Mutating a nanobody against a Chloroflexota protein

The target is the AMP-activated protein kinase glycogen-binding domain-containing protein from Chloroflexota.

Target sequence: MISGTITESDETDEDWKSQTYVVEVREGFQYFFDLTALDGDVVGVWSPDLGDYIIEVSPSVTTRSVPYVFSEGGKQELFIQSPAPHVPSPFTFKIWSPR

Starting nanobody, numbered sequentially: QVQLVETGGGLVQAGGSLRLSCVASGGTSSIYSIGWFRQAPGKERDFVAGIIFRLDFTYYQDSVKGRFTISRDNAKNTVYLQMNSLKPEDTAVYYCKARLLSTGSSGDSGKVWGRGTLVTVSS

Modelled complex:
């Protein structure tokens, strides 16, 4: 489990802030992504593997768990992001496999 | 390719209202969010308001909360900024920006800016 806070010093562009995490994954394995926005902000985990957010939370749904299978194994970059006006945006984040 | 065009700028007296439009064309299904920004002469470009389409979520800079409203008309591929209770401090060139989803290649999301529309609020 990773706990973190997206801050003003994190950078993506003028209205979005981002932190980068690297995880080691196995191709074809089903993982679960657990994400919670501790202050009820919008937080999402973007993946280059998908070209989209694997998981997002918002004030209406502040905690989620979703399954995901990576198309390639090895090191994967994940970008945890939030809209800039809502920083600091504290979150908890976990990737796990039921094995 | 996604293109954005802003309209609706003009001259208005303090206390008045204007509605800006951001009309999107080309590949619009890839748009994740639209944001409004403004740049006053000699100032850096500042965020004003944004809308995330998939979450149906709007967010605002504190200085405009309660006065400005961002909304969307999906049928017209248009995002609006309704600006009420305008102040001289709101004078700026207003830009819309789209944040795009990738179409299946690895990489970061793209972004597209409009060309801007001038809003002048006189006292």
């Amino acid at each position: 489990m990773i706990s973190g806070t997206i801050t003003e010093s994190d950078e993506t562009d003028e209205d979005w802030k981002s932190q980068t995490y690297v995880v080691e994954v196995r191709e074809g394995f089903q993982y679960f992504f657990d994400l919670t926005a501790l202050d009820g902000d919008v937080v999402g985990v973007w993946s280059p593997d998908l070209g989209d957010y694997i998981i997002e939370v918002s004030p209406s749904v502040t905690t989620r768990s979703v399954p995901y299978v990576f198309s390639e194994g090895g090191k994967q970059e994940l970008f945890i992001q939030s809209p800039a006006p809502h920083v600091p945006s504290p979150f908890t984040f976990k990737i796990w496999s039921p094995r | 390719q996604v293109q954005l065009v802003e309209t609706g700028g003009g001259l208005v007296q303090a206390g008045g209202s204007l509605r800006l439009s951001c009309v999107a064309s080309g590949g619009t299904s890839s748009i994740y969010s639209i944001g409004w920004f403004r740049q006053a002469p000699g100032k850096e470009r500042d965020f004003v308001a944004g809308i995330i389409f998939r979450l149906d979520f709007t967010y605002y800079q504190d200085s405009v909360k309660g006065r400005f409203t961002i909304s969307r008309d999906n049928a017209k591929n248009t995002v609006y900024l309704q600006m009420n209770s305008l102040k001289p401090e709101d004078t700026a060139v207003y830009y819309c920006k789209a944040r795009l989803l990738s179409t299946g290649s690895s990489g970061d999301s793209g972004k597209v800016w409009g060309r801007g529309t001038l809003v002048t609020v006189s006292s």

All structures here are modeled, so read every effect on binding as a prediction rather than a measurement.

Following Y32F, F57Y and Y59E, the binder is predicted to bind more weakly than the starting design, which remains the baseline. In CDR1, F32 still rests against target W16 and Y53 but has no hydroxyl to offer target E56. In CDR2, Y57 and E59 both hydrogen bond to target H86, while position 59 loses touch with target P83. The mutations cannot be judged separately, but new hydrogen bonds evidently do not guarantee a gain.

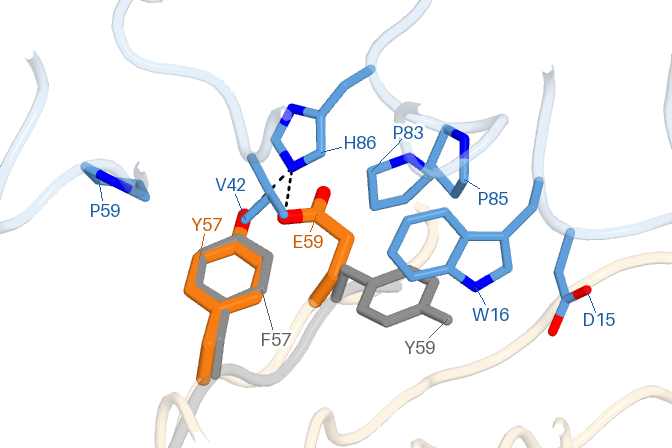
Y59E and F57Y, with old side chains gray, new ones orange, and target residues including P83, P85 and H86 blue. Dashes in these pictures mark polar contacts in a single prediction; a bond that most other predictions lack is treated as absent in the text.

The prediction for R54I is a large loss of affinity. This CDR2 arginine forms salt bridges with target D52 and E56, and with isoleucine the binder cannot be placed reliably. A hydrocarbon side chain has no way to pair with those carboxylates, which probably explains the loss. R54 stays.

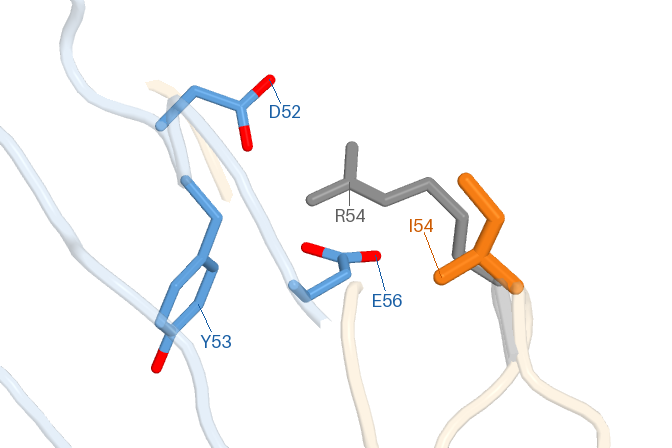
R54I beside target D52, Y53 and E56.

When L101P is introduced into the baseline, predicted binding is essentially unchanged. In CDR3, leucine's contact with target D52 gives way to a backbone hydrogen bond with target W46. One interaction may compensate for the other, and the baseline keeps its leucine.

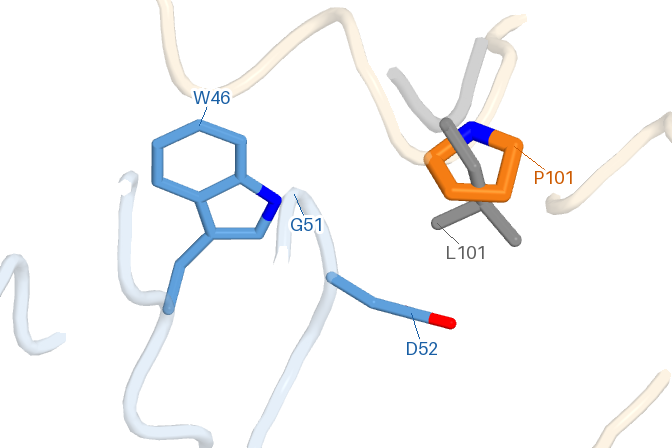
L101P with target W46, G51 and D52.

Y59L, L101I and S105K together are computed to have little effect and are not adopted. L59 keeps the contacts with target P83 and P85, though not H86. I101 lies against target D52 as leucine did, and position 105 only grazes target P48 either way. An aliphatic side chain seems adequate against the target's two prolines in this setting.

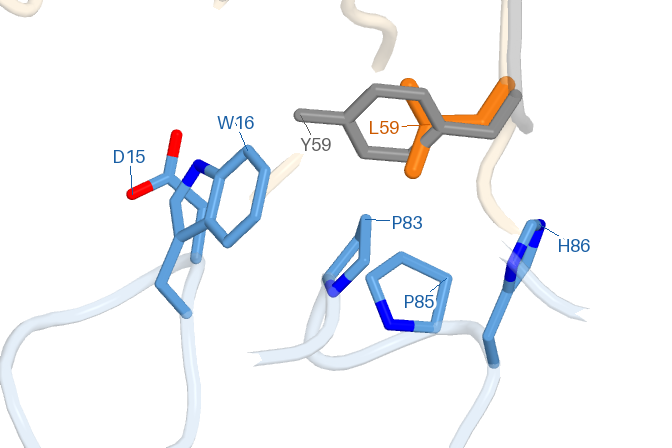
Y59L with target P83, P85 and H86.

If R54V is made, the baseline is expected to remain by far the better binder. Valine scarcely reaches target E56, and the salt bridges to that residue and target D52 are gone. Two branched hydrophobic replacements have now fared alike, suggesting that this acidic patch needs arginine's charge, its reach, or both.

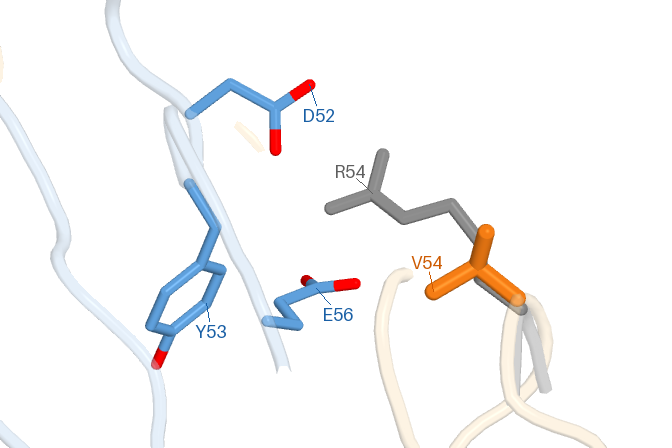
R54V beside target D52, Y53 and E56.

Following S33R, S102T and D108G, the binder is predicted to bind more strongly, and this variant becomes the baseline. Where serine only brushed target W16, R33 in CDR1 lies against it and forms salt bridges with target D13 and D15. In CDR3, T102 makes a backbone-to-backbone hydrogen bond with target G51, and G108 gives up a marginal contact with target W46. Nearby, binder Y59 trades target H86 for D15 and W16, and binder R99 leaves target W16 and Q81. Adding a positive charge and removing a negative one plausibly suits this acidic surface, though no single mutation can be credited.

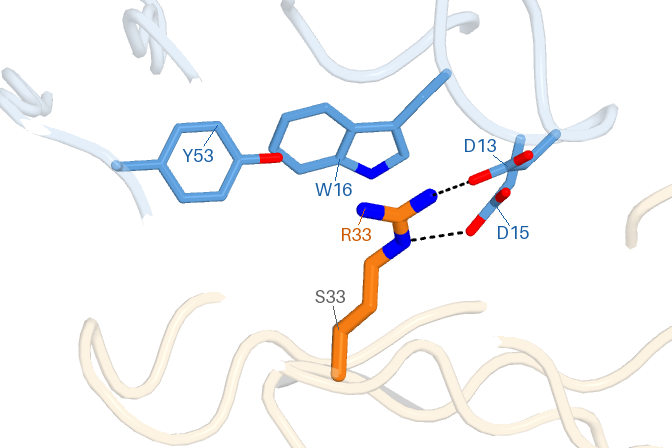
S33R among target D13, D15, W16 and Y53.

For Y32F, I52T and L101P, the forecast is a steep drop in affinity, so the baseline stands. F32 loses its hydrogen bond to target E56, and T52 in CDR2 takes up one with that residue, leaving target W16. P101 touches target W46 and G51 instead of W46 and D52. The whole binder shifts, breaking the salt bridges from its R54 to target E56 and its R45 to target E14. That rearrangement may cost more than the new contacts return.

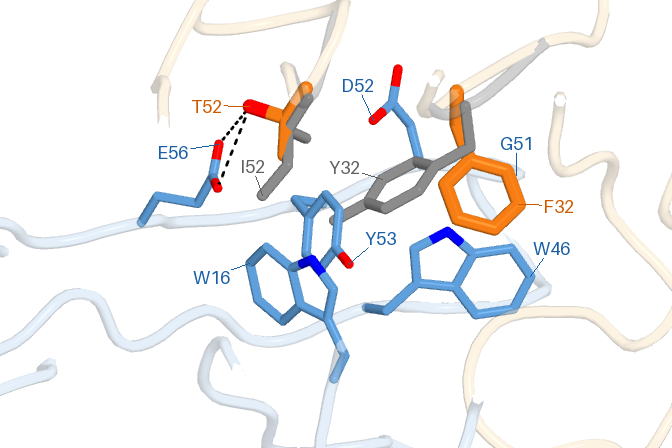
Y32F and I52T near target W16, Y53 and E56, with the old binder laid onto the new pose.

When L55D, Y59F and T102I enter the baseline, predicted binding is greatly weakened, and they are dropped. No dependable complex emerges, so only the old contacts offer clues. L55 in CDR2 sits against target V42 and E56, where aspartate would bring like charges together. Y59 hydrogen bonds to target D15 and W16, which a phenylalanine side chain cannot do. T102 bonds through its backbone, making its part harder to judge.

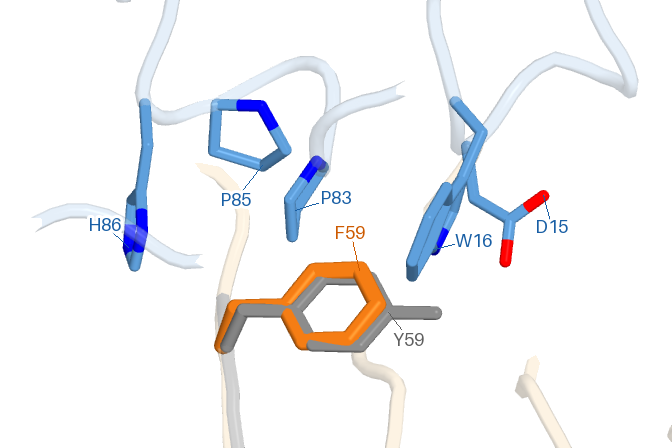
Y59F near target D15, W16 and P85, with the variant laid onto the earlier pose.

R54N, F57Y and L100F are modeled as strongly unfavorable and are not kept. The binder's placement becomes uncertain. In the baseline, F57 touches target V42, P59 and H86, while L100 hardly meets target W46. Losing the R54 salt bridges is a likely contributor, given the single mutations there, but the other two changes may also matter.

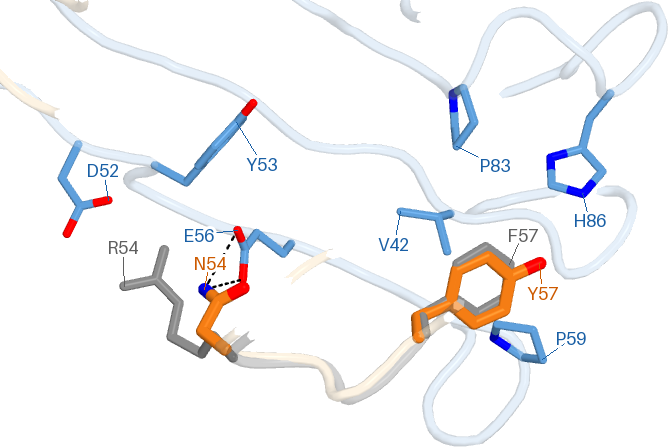
F57Y and R54N with target V42, D52, E56 and H86.

If Y32N, Y59L and L101N go ahead, the variant is expected to fall far short of the baseline, which is retained. There is no trustworthy pose to inspect. Small polar asparagines replace a ring lying on target W16, Y53 and E56 and a leucine lying on target W46 and D52, probably sacrificing packing. Y59L was tolerated in an earlier combination, but here it also removes hydrogen bonds to target D15 and W16.

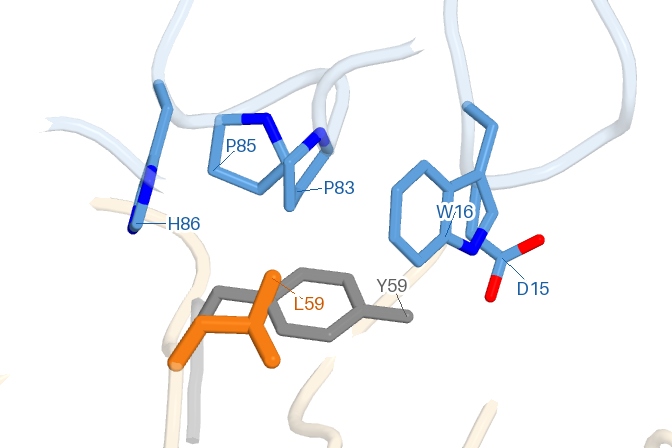
Y59L with target D15, W16, P83 and P85.

Following Y32L, L101P and G107R, modeled binding is stronger, and all three pass into the baseline. L32 settles against target W46 and D52, giving up tyrosine's contacts with target W16, Y53 and E56. P101 makes only glancing contacts, and R107 in CDR3 makes no lasting ones. Binder I52 gains target V42, binder L55 gains target S58, and R33 exchanges its salt bridges for a hydrogen bond to target Y53. The benefit may come from how the loops fit together, since the mutated residues' own contacts do not clearly explain it.

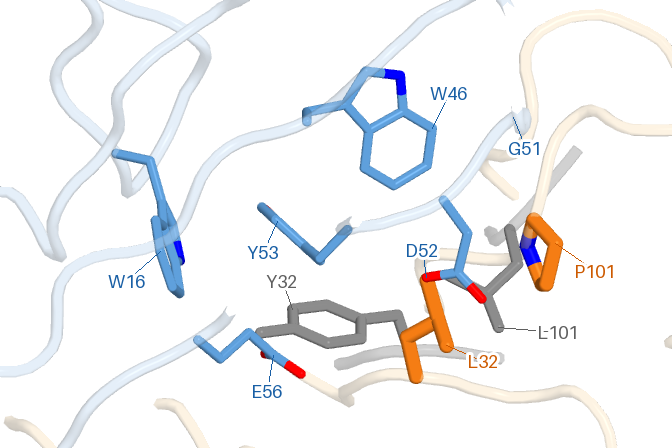
Y32L and L101P with target W46, G51, D52 and Y53.

The outlook for L55G, T58E and Y59P is a large predicted loss of affinity, and the baseline is kept. This CDR2 variant has no convincing bound arrangement. Glycine removes the side chain that covers target V42, E56 and S58, and proline removes the ring and hydroxyl that span target D15, W16, P83, P85 and H86. Both could also disturb the loop's shape. T58 had only skimmed target H86.

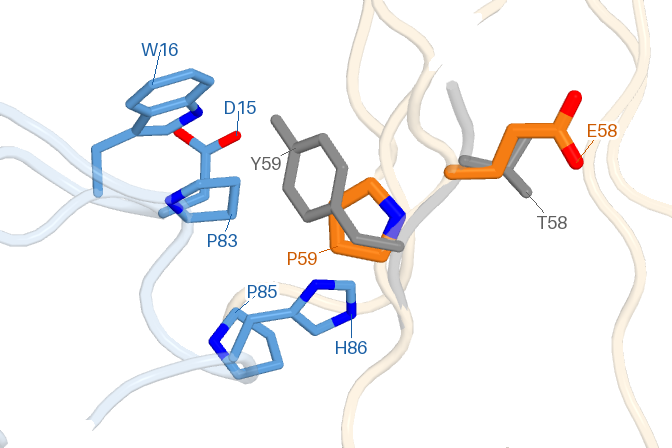
Y59P and T58E near target D15, W16 and H86, with the variant laid onto the earlier pose.

When L55F, F57N and K111N are introduced, computed binding is much weaker, so none is carried forward. F55 lies on target E56 and R64, away from V42. N57 hydrogen bonds to target E56 but gives up the packing on target V42, P59 and H86. In CDR3, N111 loses lysine's salt bridges to target D13 and E14. Lost hydrophobic contact and lost charge pairing may both contribute.

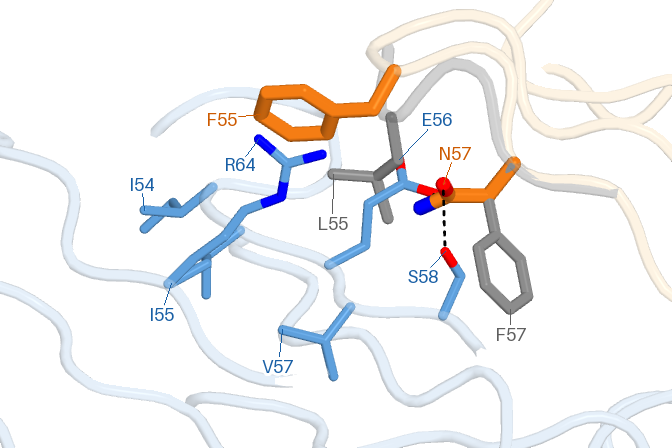
L55F and F57N near target E56, S58 and R64, with the old binder laid onto the new pose.

L32Y, R33K and P101L are predicted to be highly unfavorable, leaving the baseline in place. Y32 recovers its hydrogen bond to target E56, K33 forms a salt bridge with target D15, and L101 rests on target W46 and D52. Meanwhile, binder I52, L55 and Y59 lose interactions with target V42, S58 and W16, respectively. The mutated sites look attractive, so the cost may lie in CDR2, although the contacts hardly account for its size.

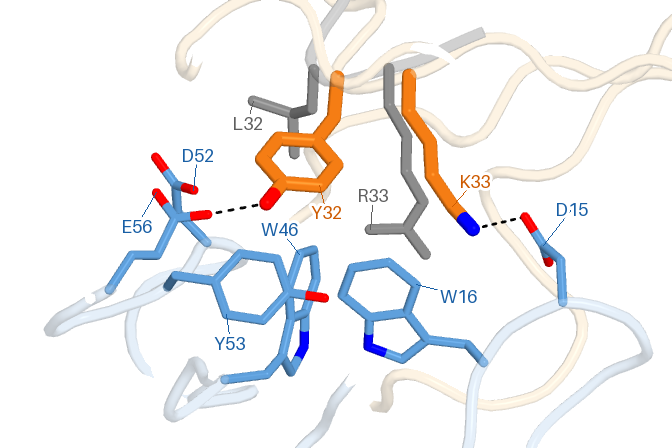
L32Y and R33K with target D15, W16, Y53 and E56.

If R33V is made, the variant is expected to roughly match the baseline, which keeps R33. Valine loses the hydrogen bond to target Y53 and most of the contact with target W16. However, binder R99 now meets target W16 and pairs with target D15, while binder R107 pairs with target E77. Other arginines appear able to make up for this one.

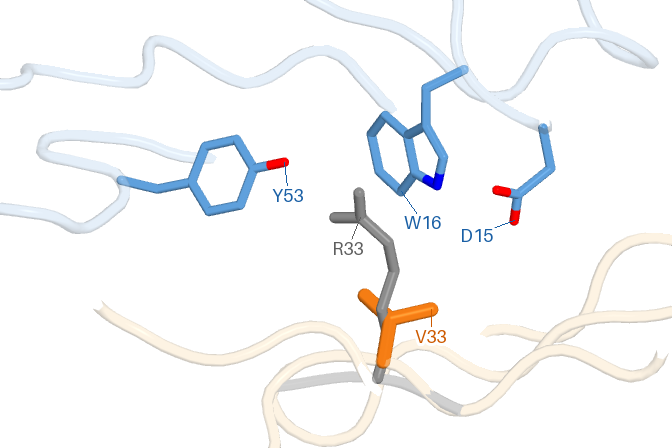
R33V with target D15, W16 and Y53.

Following L55I, T102I and T103V, the binder is predicted to bind far more weakly, and the variant is set aside. I55 holds on to target V42 but loses target E56 and S58. I102 keeps the backbone bond to target G51 but leaves target W46, and V103 loses threonine's contacts with target L50 and G51. Even mutations that roughly preserve size can strip away packing, the probable cause here.

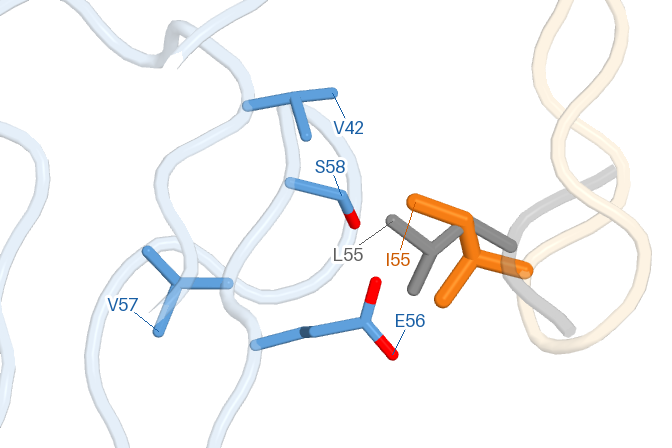
L55I beside target V42, E56 and S58.

For L55R, F57Y and K111Y, the prediction is a major loss of affinity, so the baseline carries on. R55 hydrogen bonds to the backbone of target E56 but brings its charge close to target R64. Y57 keeps its packing and adds a hydrogen bond to target H86. Y111 still touches target D13 and E14, without the salt bridges. Repulsion and lost charge pairing are plausible causes: even on an acidic target, a positive charge needs suitable neighbors.

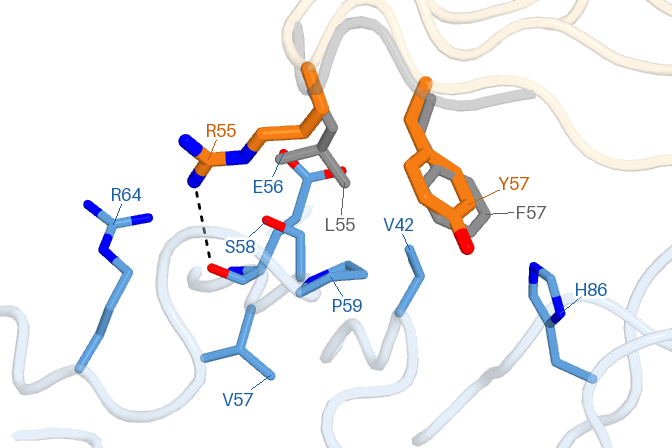
L55R and F57Y with target V42, E56, R64 and H86.

When R99N is introduced, predicted binding improves, and the variant becomes the baseline. In CDR3, arginine had rested on target W46, whereas asparagine has no stable contact. Further along the loop, S106 now makes a backbone hydrogen bond to target W46, S109 lies against that same tryptophan, and R107 meets target F79. Some packing is lost, including that of binder T103 on target G51. The shorter side chain probably makes room for the rest of CDR3 to approach.

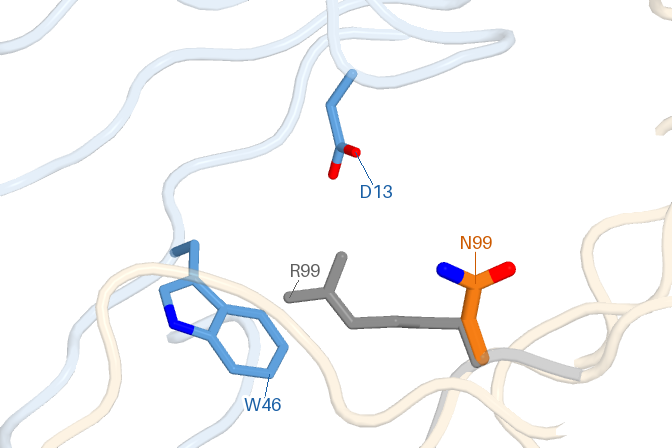
R99N with target D13 and W46.

Y59H is computed to be unfavorable, and tyrosine is retained. Histidine still touches target P83 and H86 but loses target P85 and the hydrogen bonds to target D15 and W16. Binder K111 also loses its salt bridge to target E14. The smaller ring seems unable to span both parts of the site as tyrosine does in this baseline.

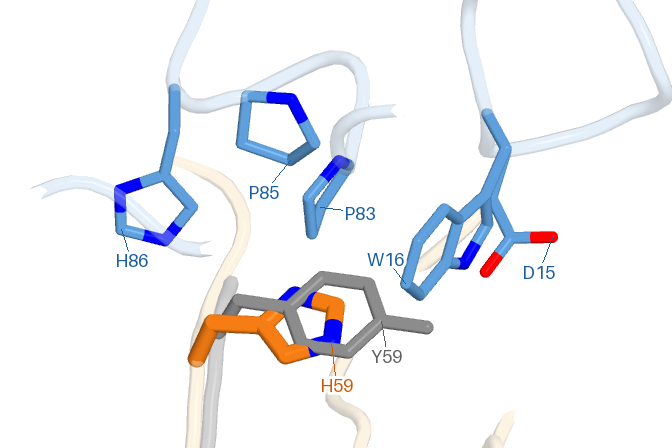
Y59H with target D15, W16, P83, P85 and H86.

The best design overall carries Y32L, S33R, R99N, L101P, S102T, G107R and D108G. It is predicted to bind far better than the starting nanobody, and its interface is modeled with confidence.

Final sequence: QVQLVETGGGLVQAGGSLRLSCVASGGTSSILRIGWFRQAPGKERDFVAGIIFRLDFTYYQDSVKGRFTISRDNAKNTVYLQMNSLKPEDTAVYYCKANLPTTGSSRGSGKVWGRGTLVTVSS

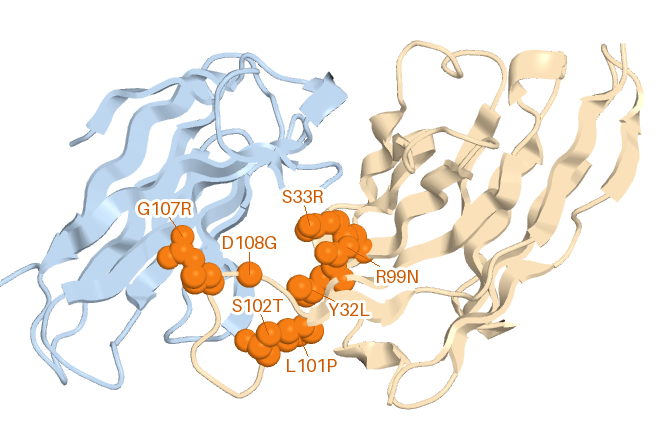
The final complex, with the target pale blue, the binder pale orange and the mutated side chains as orange spheres.

The predictions favor a binder that places positive charges directly against this target's acidic patches. The clearest case is R54, paired with target D52 and E56. Binder K97 and K111 serve the target's D13 to D15 stretch, supported by framework F37, F47 and W113, while R107 pairs with target E77.

They also favor hydrophobic and aromatic packing in CDR2: I52, L55 and F57 around target V42, and Y59 reaching from target D15 and W16 to P83, P85 and H86. CDR1 and CDR3 allow more change. There, the preferred combination has leucine at 32 against target W46 and Y53, a shorter side chain than arginine at 99, and backbone hydrogen bonds from positions 102 and 106 to target G51 and W46. Position 33 accepts valine as well as arginine in the setting tested.

The predictions argue against hydrophobic replacements at binder position 54 and histidine at 59. With less certainty, because these mutations came in groups, they also discourage replacing L55, putting small polar residues at 52 or 57, and removing the charge at 111.